The target is an SRPBCC family protein from an unclassified Streptomyces, possibly just one domain of it: MPDFEFSTHIDAPIERAWSVVSDIGGWPELTPSIDSVESLDTDSVLVGNRFSIKQPKLRQAVWTVTEIREGHSFTWESKSGGITTRGVHALTEENGGVKLTLSVHQSGVLAGIVGVLAGSTTRRYLSLEGNGIKKHSEQAAS

The starting binder is a nanobody, numbered sequentially rather than by an antibody scheme: QVQLQESGGGLVQAGGSLRLSCAASGSSSELESAGWYRQAPGKQREFVAISWLELPLYAGSVKGRFTISRDNAKNTVYLQMNSLEPEDTAVYYCNVFISDVQYWGQGTQVTVSA

This is the structural model for those sequences.
Amino acid sequence: MPDFEFSTHIDAPIERAWSVVSDIGGWPELTPSIDSVESLDTDSVLVGNRFSIKQPKLRQAVWTVTEIREGHSFTWESKSGGITTRGVHALTEENGGVKLTLSVHQSGVLAGIVGVLAGSTTRRYLSLEGNGIKKHSEQAAS
Amino acid sequence: QVQLQESGGGLVQAGGSLRLSCAASGSSSELESAGWYRQAPGKQREFVAISWLELPLYAGSVKGRFTISRDNAKNTVYLQMNSLEPEDTAVYYCNVFISDVQYWGQGTQVTVSA
């Protein structure tokens, strides 16, 4: 069970939505919850590839891809500040388009404290990212 | 080897202010998270405040009175404690994470008199 989850419907083909989701280097242009992304290995979403990501009011953190279902989902993890954060970006086909689900699970020594006290920030950043992906997927497809 | 230098405690009258400092030396890496816990006599250690990846988070009992800040160039975290109450009397322990390793300070006594 994730600690935090955001879901939204995208009126676009799954291939289009995946092209937006998997273009991690392009994310700063689609959401205010991400200031910058730097690929530390290659630009692709591949197991083991790392991305250095800066978000507002947070220090830069390195995210490592741990799982991928090409065209459908990827999972990545960041270990920093006494917490391991696992994030999942998943697309599933549904009537009229695709469902985007963003999930976060936190573990580690500080997970209880940070999860409780920073939960509103986590939910806000997830909604900003998810809505940005939705907008970009729907706008560029037309 | 990482060493923590704590300072800024002492005795103050109710309503007064103190500023705690915790400086980490012996590492070239920056602080990931840093903050304070406190323990009053006969009580369990409790969370006070933390700068988690620079996001300030506070226990409800100190929110609005205490402010956490940091100077990354000095690997130092500060706790500004305003409007102090006798209930704030405790030993305050600095806690930091550097390169995913947790470190604790030796503790700094804060005593608030009526």

The target site has three parts: a basic stretch (Lys54, Lys57 and Arg59, with Leu58 among them), a glycine loop (Gly81 and Gly82, between Ser80 and Ile83), and a greasy, mostly helical patch (Val109, Leu110, Ile113, Val114, Leu117 and Ala118). All structures and binding effects here come from calculation, not experiment. Each design is compared with the baseline, the best one so far.

The first design puts tyrosine in place of Phe97 in CDR3, and predicted affinity falls. Phenylalanine rests against the target's Gly81, Gly82, Val109 and Leu110; tyrosine keeps all but Val109. Its hydroxyl probably suits this nonpolar niche poorly.

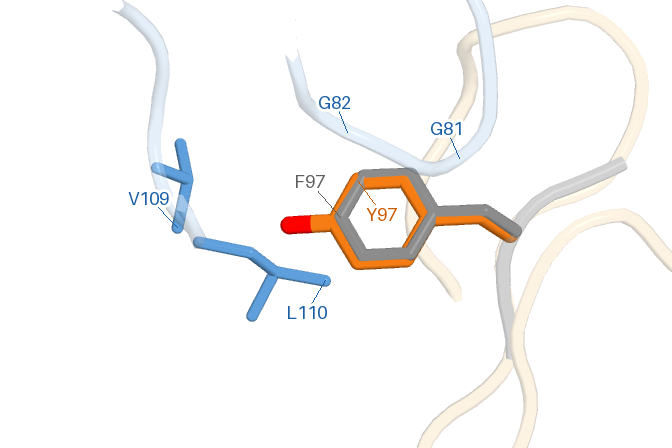
Phe97 (gray) to tyrosine (orange), with the target's Gly81, Gly82, Val109 and Leu110 in blue. Throughout, dashed lines are the polar contacts of just the one model drawn; the description keeps to bonds found in a majority of the models.

Histidine in place of Glu32 in CDR1, with tyrosine in place of Leu57 in CDR2, gives a large predicted loss. The complex can no longer be modelled reliably. Glu32 hydrogen-bonds to the target's Gly81 backbone and Leu57 covers its Val114, Leu117 and Ala118, so either swap could be responsible.

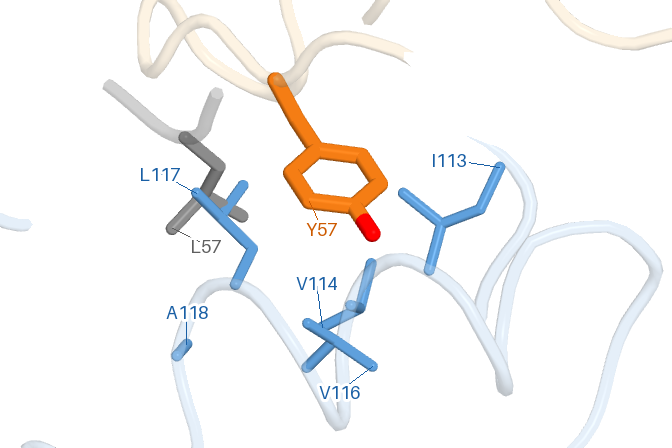
Leu57 to tyrosine, near the target's Val114, Leu117 and Ala118.

Next come glutamate in place of Leu31, glutamine in place of Leu53 and methionine in place of Tyr58, together predicted to be harmless. Binder positions 31 and 58 only graze the target. Gln53 still hydrogen-bonds to the target's Arg59 backbone, and the binder's Glu54 gains a salt bridge to target Lys54, perhaps offsetting lost contacts with Gly81. The baseline stands.

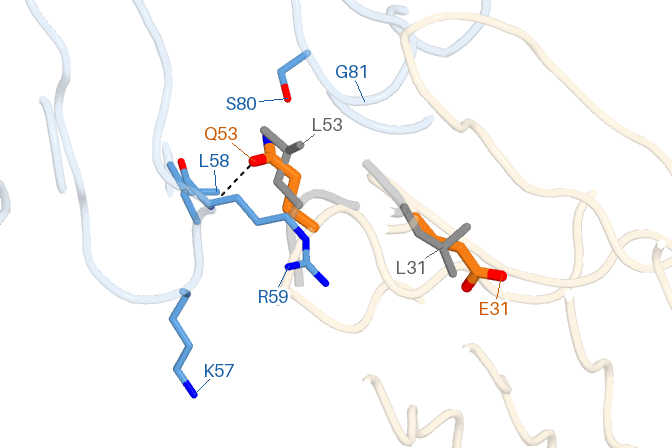
Leu53 to glutamine and Leu31 to glutamate, with the target's Lys57 to Arg59, Ser80 and Gly81.

With phenylalanine in place of Ile50, tyrosine in place of Trp52 and serine in place of Leu53, all in CDR2, computed binding goes down. Phe50 still meets the target's Leu110, but Tyr52 loses tryptophan's contact with Leu58 and its hydrogen bond to Gly81, and Ser53 no longer reaches Ser80. Smaller side chains may fill this space less well, though no swap is isolated.

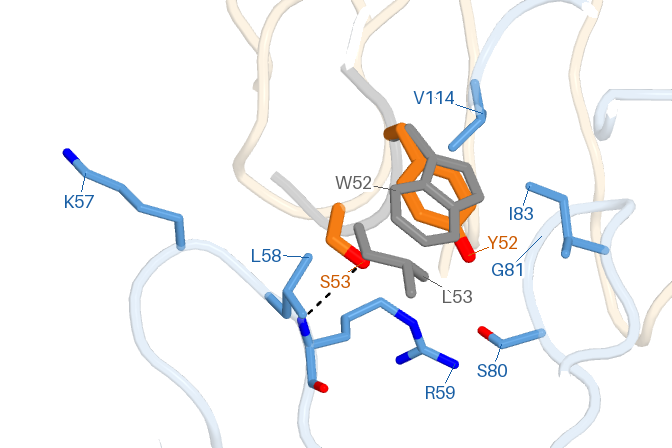
Trp52 to tyrosine and Leu53 to serine, with the target's Leu58, Arg59, Gly81, Ile83 and Val114.

Lysine in place of Leu57, plus arginine in place of Phe97, is predicted to be very harmful. No dependable binding mode emerges. Both original side chains lie against the target's greasy patch, where burying a charge is probably costly.

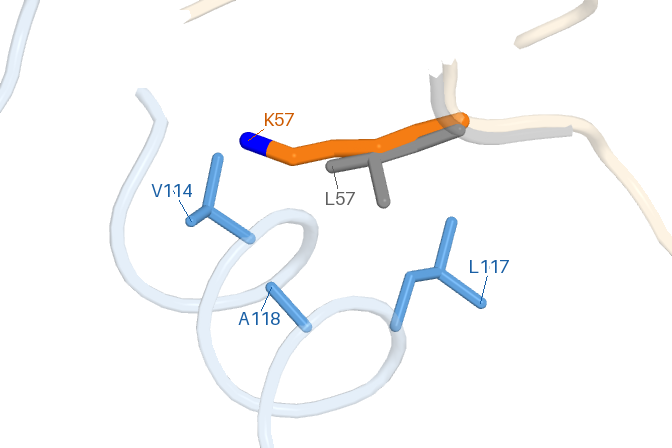
Leu57 to lysine, laid onto the earlier pose beside the target's Val114, Leu117 and Ala118.

In CDR1, isoleucine in place of Ser29, lysine in place of Glu30 and tyrosine in place of Ser33 send predicted affinity sharply down. The binder's placement becomes uncertain. Ser29 has no lasting contact to lose, but Lys30 reverses a charge paired with the target's Arg59, and tyrosine may be too bulky where serine hydrogen-bonds to Gly81.

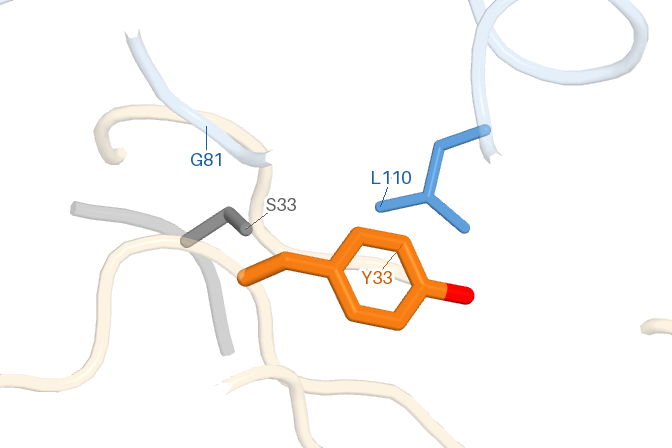
Ser33 to tyrosine, beside the target's Gly81 and Leu110.

Isoleucine in place of Leu31, proline in place of Leu55 and phenylalanine in place of Leu57 leave computed binding about level. Position 31 remains peripheral, Pro55 gives up the target's Leu58, and Phe57 keeps Leu117 and Ala118 but not Val114. The binder's Leu53 also loses contacts, while its Glu54 gains a backbone hydrogen bond to target Lys57, which may compensate. Nothing is carried forward.

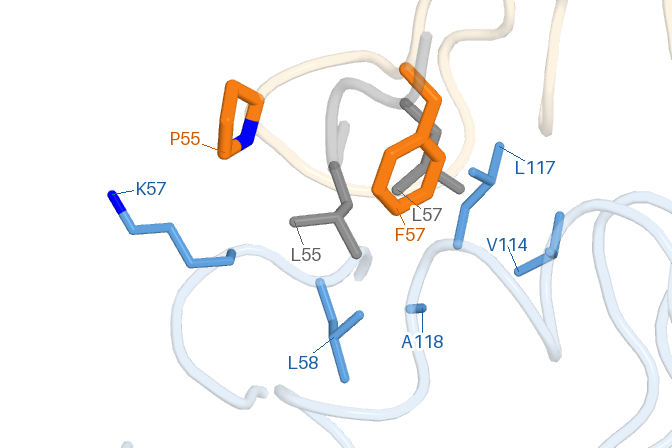
Leu57 to phenylalanine and Leu55 to proline, with the target's Lys57, Leu58, Val114, Leu117 and Ala118.

Glutamine in place of Leu31, on its own, makes no real predicted difference. Both side chains merely brush the target's Arg59, so this position seems indifferent to polarity. The baseline is unchanged.

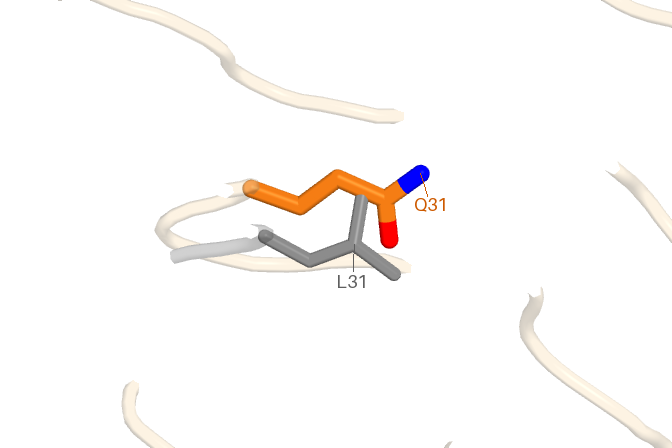
Leu31 to glutamine, with no target residue close enough to draw.

Asparagine in place of Ser33 brings a predicted gain. The longer amide keeps the hydrogen bond to the target's Gly81 backbone, adds one to Ser80 and reaches Leu110. Linking the glycine loop to the greasy patch apparently outweighs the binder's Trp52 losing its hold on Gly81 and target Leu58. Asn33 joins the baseline.

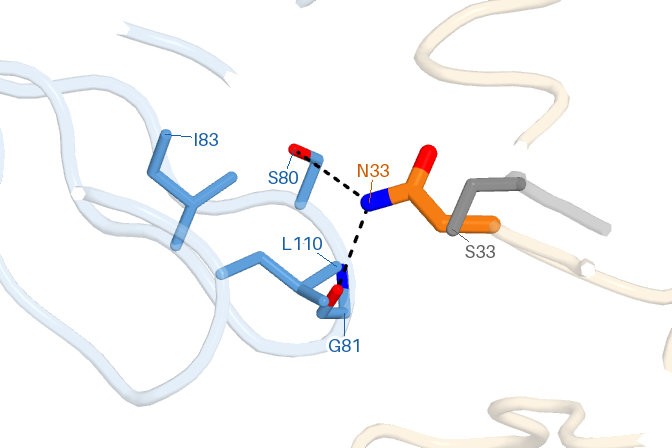
Ser33 to asparagine, with the target's Ser80, Gly81, Ile83 and Leu110.

Tyrosine in place of Leu53, paired with isoleucine in place of Asp100, is far inferior by the score. The model cannot settle on a complex. Leu53 lies against the target's Leu58 and shares a backbone hydrogen bond with Arg59, which a large ring might disturb. Asp100 only skims the glycine loop in this baseline, but its swap may contribute.

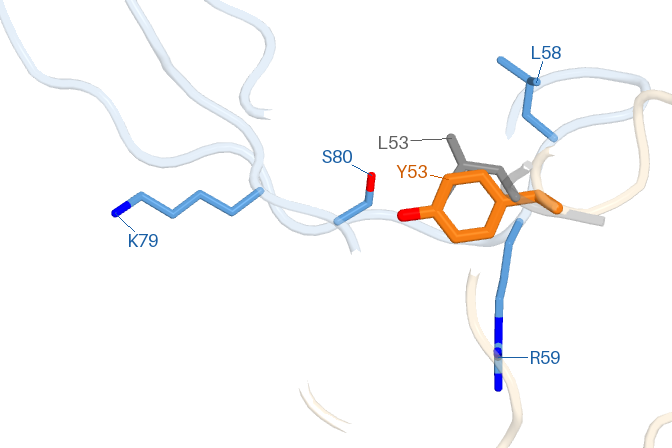
Leu53 to tyrosine, near the target's Leu58, Arg59, Lys79 and Ser80.

With glutamate in place of Leu31 and aspartate in place of Glu32, predicted affinity rises. In the baseline, Glu32 simply leans on the target's Gly81. The shorter Asp32 hydrogen-bonds to that backbone, touches Ser80 and forms a salt bridge with Arg59, as the binder's Glu30 loses its own. Glu31 drops a backbone bond to Arg59 and makes no stable contact, so aspartate is the likelier contributor, though it is not tested alone. Both swaps are kept.

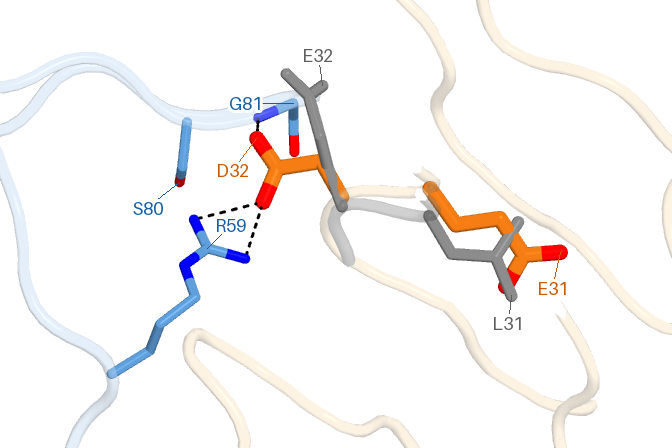
Glu32 to aspartate and Leu31 to glutamate, with the target's Arg59, Ser80 and Gly81.

Tyrosine in place of Glu54, glutamate in place of Leu55 and serine in place of Phe97 produce a steep predicted loss. No trustworthy pose remains. The binder's Glu54 and Leu55 touch the target's Arg59 and Leu58 respectively, and serine probably leaves phenylalanine's niche largely empty, but these effects cannot be separated.

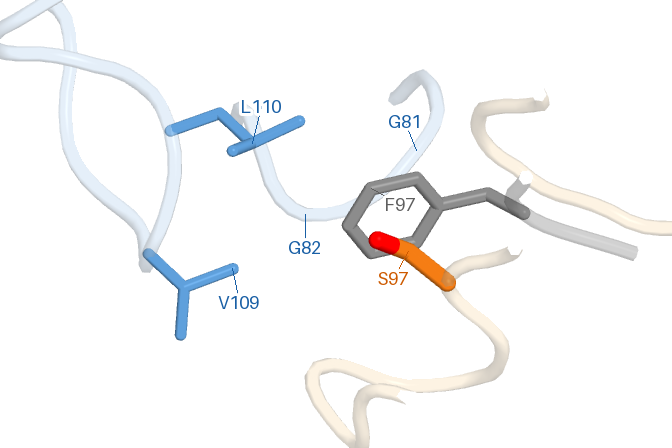
Phe97 to serine, facing the target's Gly81, Gly82, Val109 and Leu110.

Glutamine in place of Leu53, glutamate in place of Leu55 and aspartate in place of Ser99 are together predicted to be helpful. Glu55 trades contact with the target's Leu58 for a salt bridge to its Lys57, while Gln53 covers Leu58 and hydrogen-bonds with Arg59. The binder's Glu54 now pairs with target Lys54, and the Ser51 backbone bonds to Arg59. Position 99 stays clear of the target. A more acidic, polar CDR2 plausibly complements the basic stretch, though no single swap can claim the credit. All three enter the baseline.

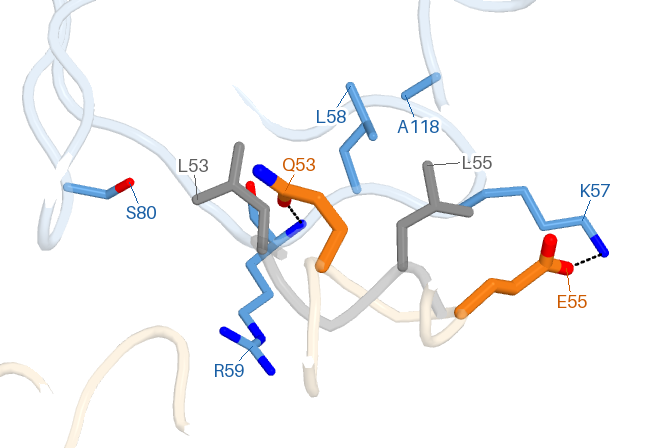
Leu53 to glutamine and Leu55 to glutamate, with the target's Lys57, Leu58, Arg59 and Ser80.

Given glutamine in place of Asp32, glycine in place of Ser51 and tyrosine in place of Glu54, computed binding drops a long way. The docking becomes unreliable. The swaps remove the acids paired with the target's Arg59 and Lys54, and glycine may loosen a backbone that bonds to Arg59.

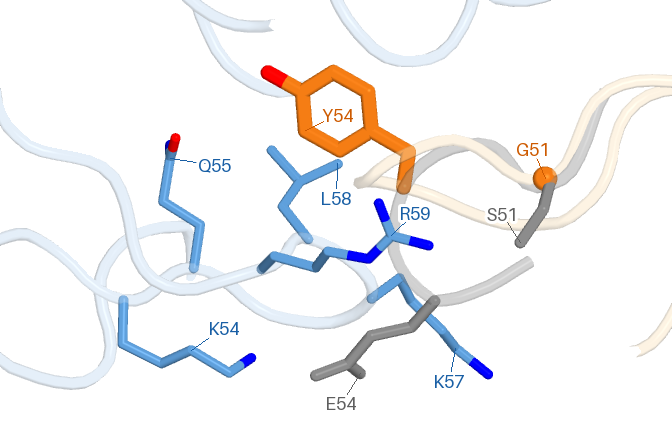
Glu54 to tyrosine and Ser51 to glycine, laid onto the earlier pose near the target's Lys54 and Lys57 to Arg59.

Arginine in place of Ile50 is, by itself, predicted to be very harmful. The binder has no convincing placement. Isoleucine only lightly touches the target's Leu110 and Ile113, but a long, charged side chain probably cannot be accommodated so near them.

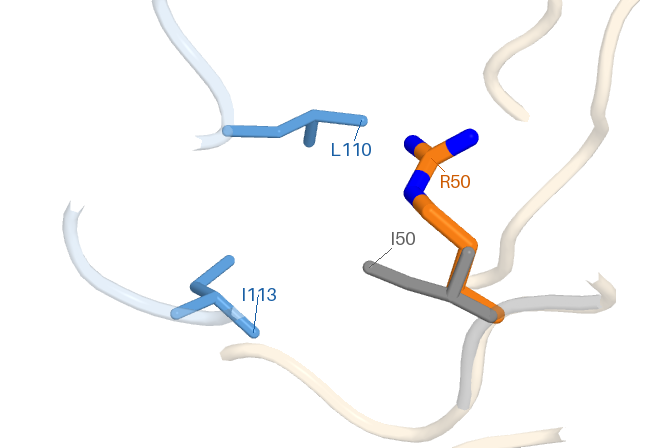
Ile50 to arginine, laid onto the earlier pose beside the target's Leu110 and Ile113.

Phenylalanine in place of Leu57, with glycine in place of Phe97, lowers predicted affinity greatly. Phe57 again misses the target's Val114. Gly97 loses all of the ring's contacts, and the binder's Asn33 loses its hydrogen bonds to the glycine loop. Since Phe57 appeared earlier in a neutral design, glycine is the stronger suspect.

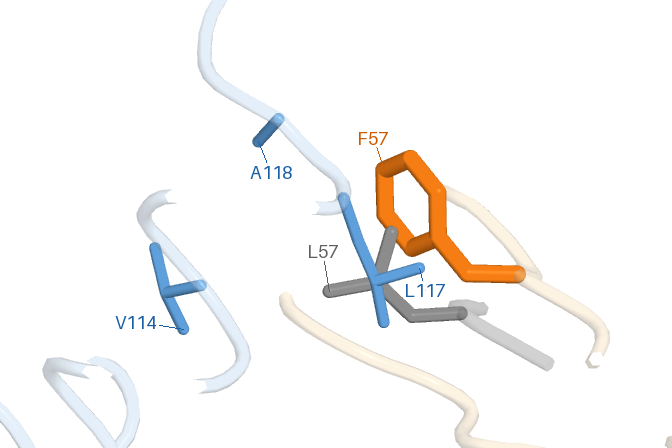
Leu57 to phenylalanine, against the target's Val114, Leu117 and Ala118.

Phenylalanine in place of Tyr58 and isoleucine in place of Phe97 give a predicted loss. Binder position 58 still just grazes the target's Leu117, and Ile97 reaches the same residues as the ring. However, the binder's Asp32 and Asn33 lose hydrogen bonds to Gly81 and Ser80 respectively, although Asp100 gains one to Gly82. A branched side chain may seat the glycine loop differently from a flat ring.

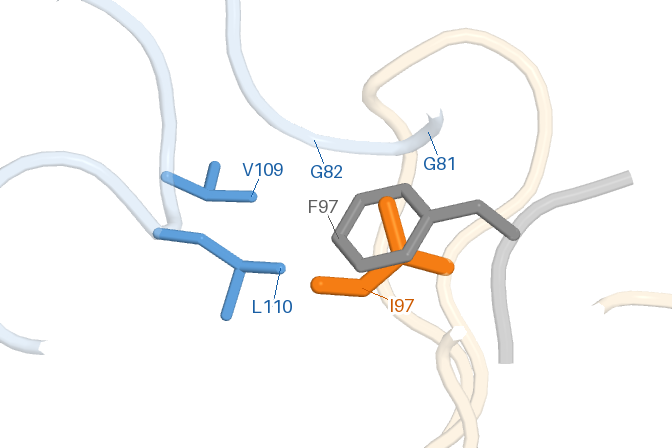
Phe97 to isoleucine, with the target's Gly81, Gly82, Val109 and Leu110.

The best design overall carries Glu31, Asp32, Asn33, Gln53, Glu55 and Asp99. It is predicted to bind far better than the start, with a confidently modelled interface: QVQLQESGGGLVQAGGSLRLSCAASGSSSEEDNAGWYRQAPGKQREFVAISWQEEPLYAGSVKGRFTISRDNAKNTVYLQMNSLEPEDTAVYYCNVFIDDVQYWGQGTQVTVSA

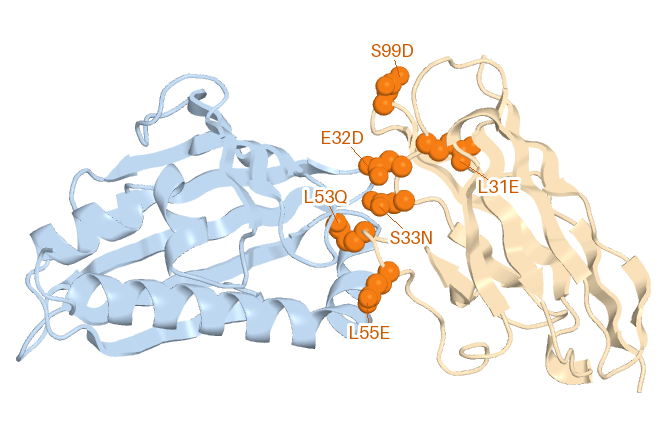
The final complex, target pale blue and binder pale orange, with side chains that differ from the start as orange spheres.

The predictions favor matching each part of the site with its own chemistry. The basic stretch is best met by acids at binder positions 32, 54 and 55, with Ser51 and Gln53 hydrogen-bonding to the target's Arg59. The glycine loop suits the short polar side chains of the binder's Asp32 and Asn33. The greasy patch calls for hydrophobic partners: the binder's framework Phe47, Trp52, Leu57 and Phe97, which also covers the glycines. Binder position 31 is permissive, and 99 makes no steady contact.

The predictions argue against arginine at binder position 50 and against replacing Phe97, since every design that does so fares worse. With less certainty, because these swaps come in combinations, they also disfavor other charges facing the greasy patch, tyrosine at binder positions 33 and 53, and removing the acids that face the basic stretch.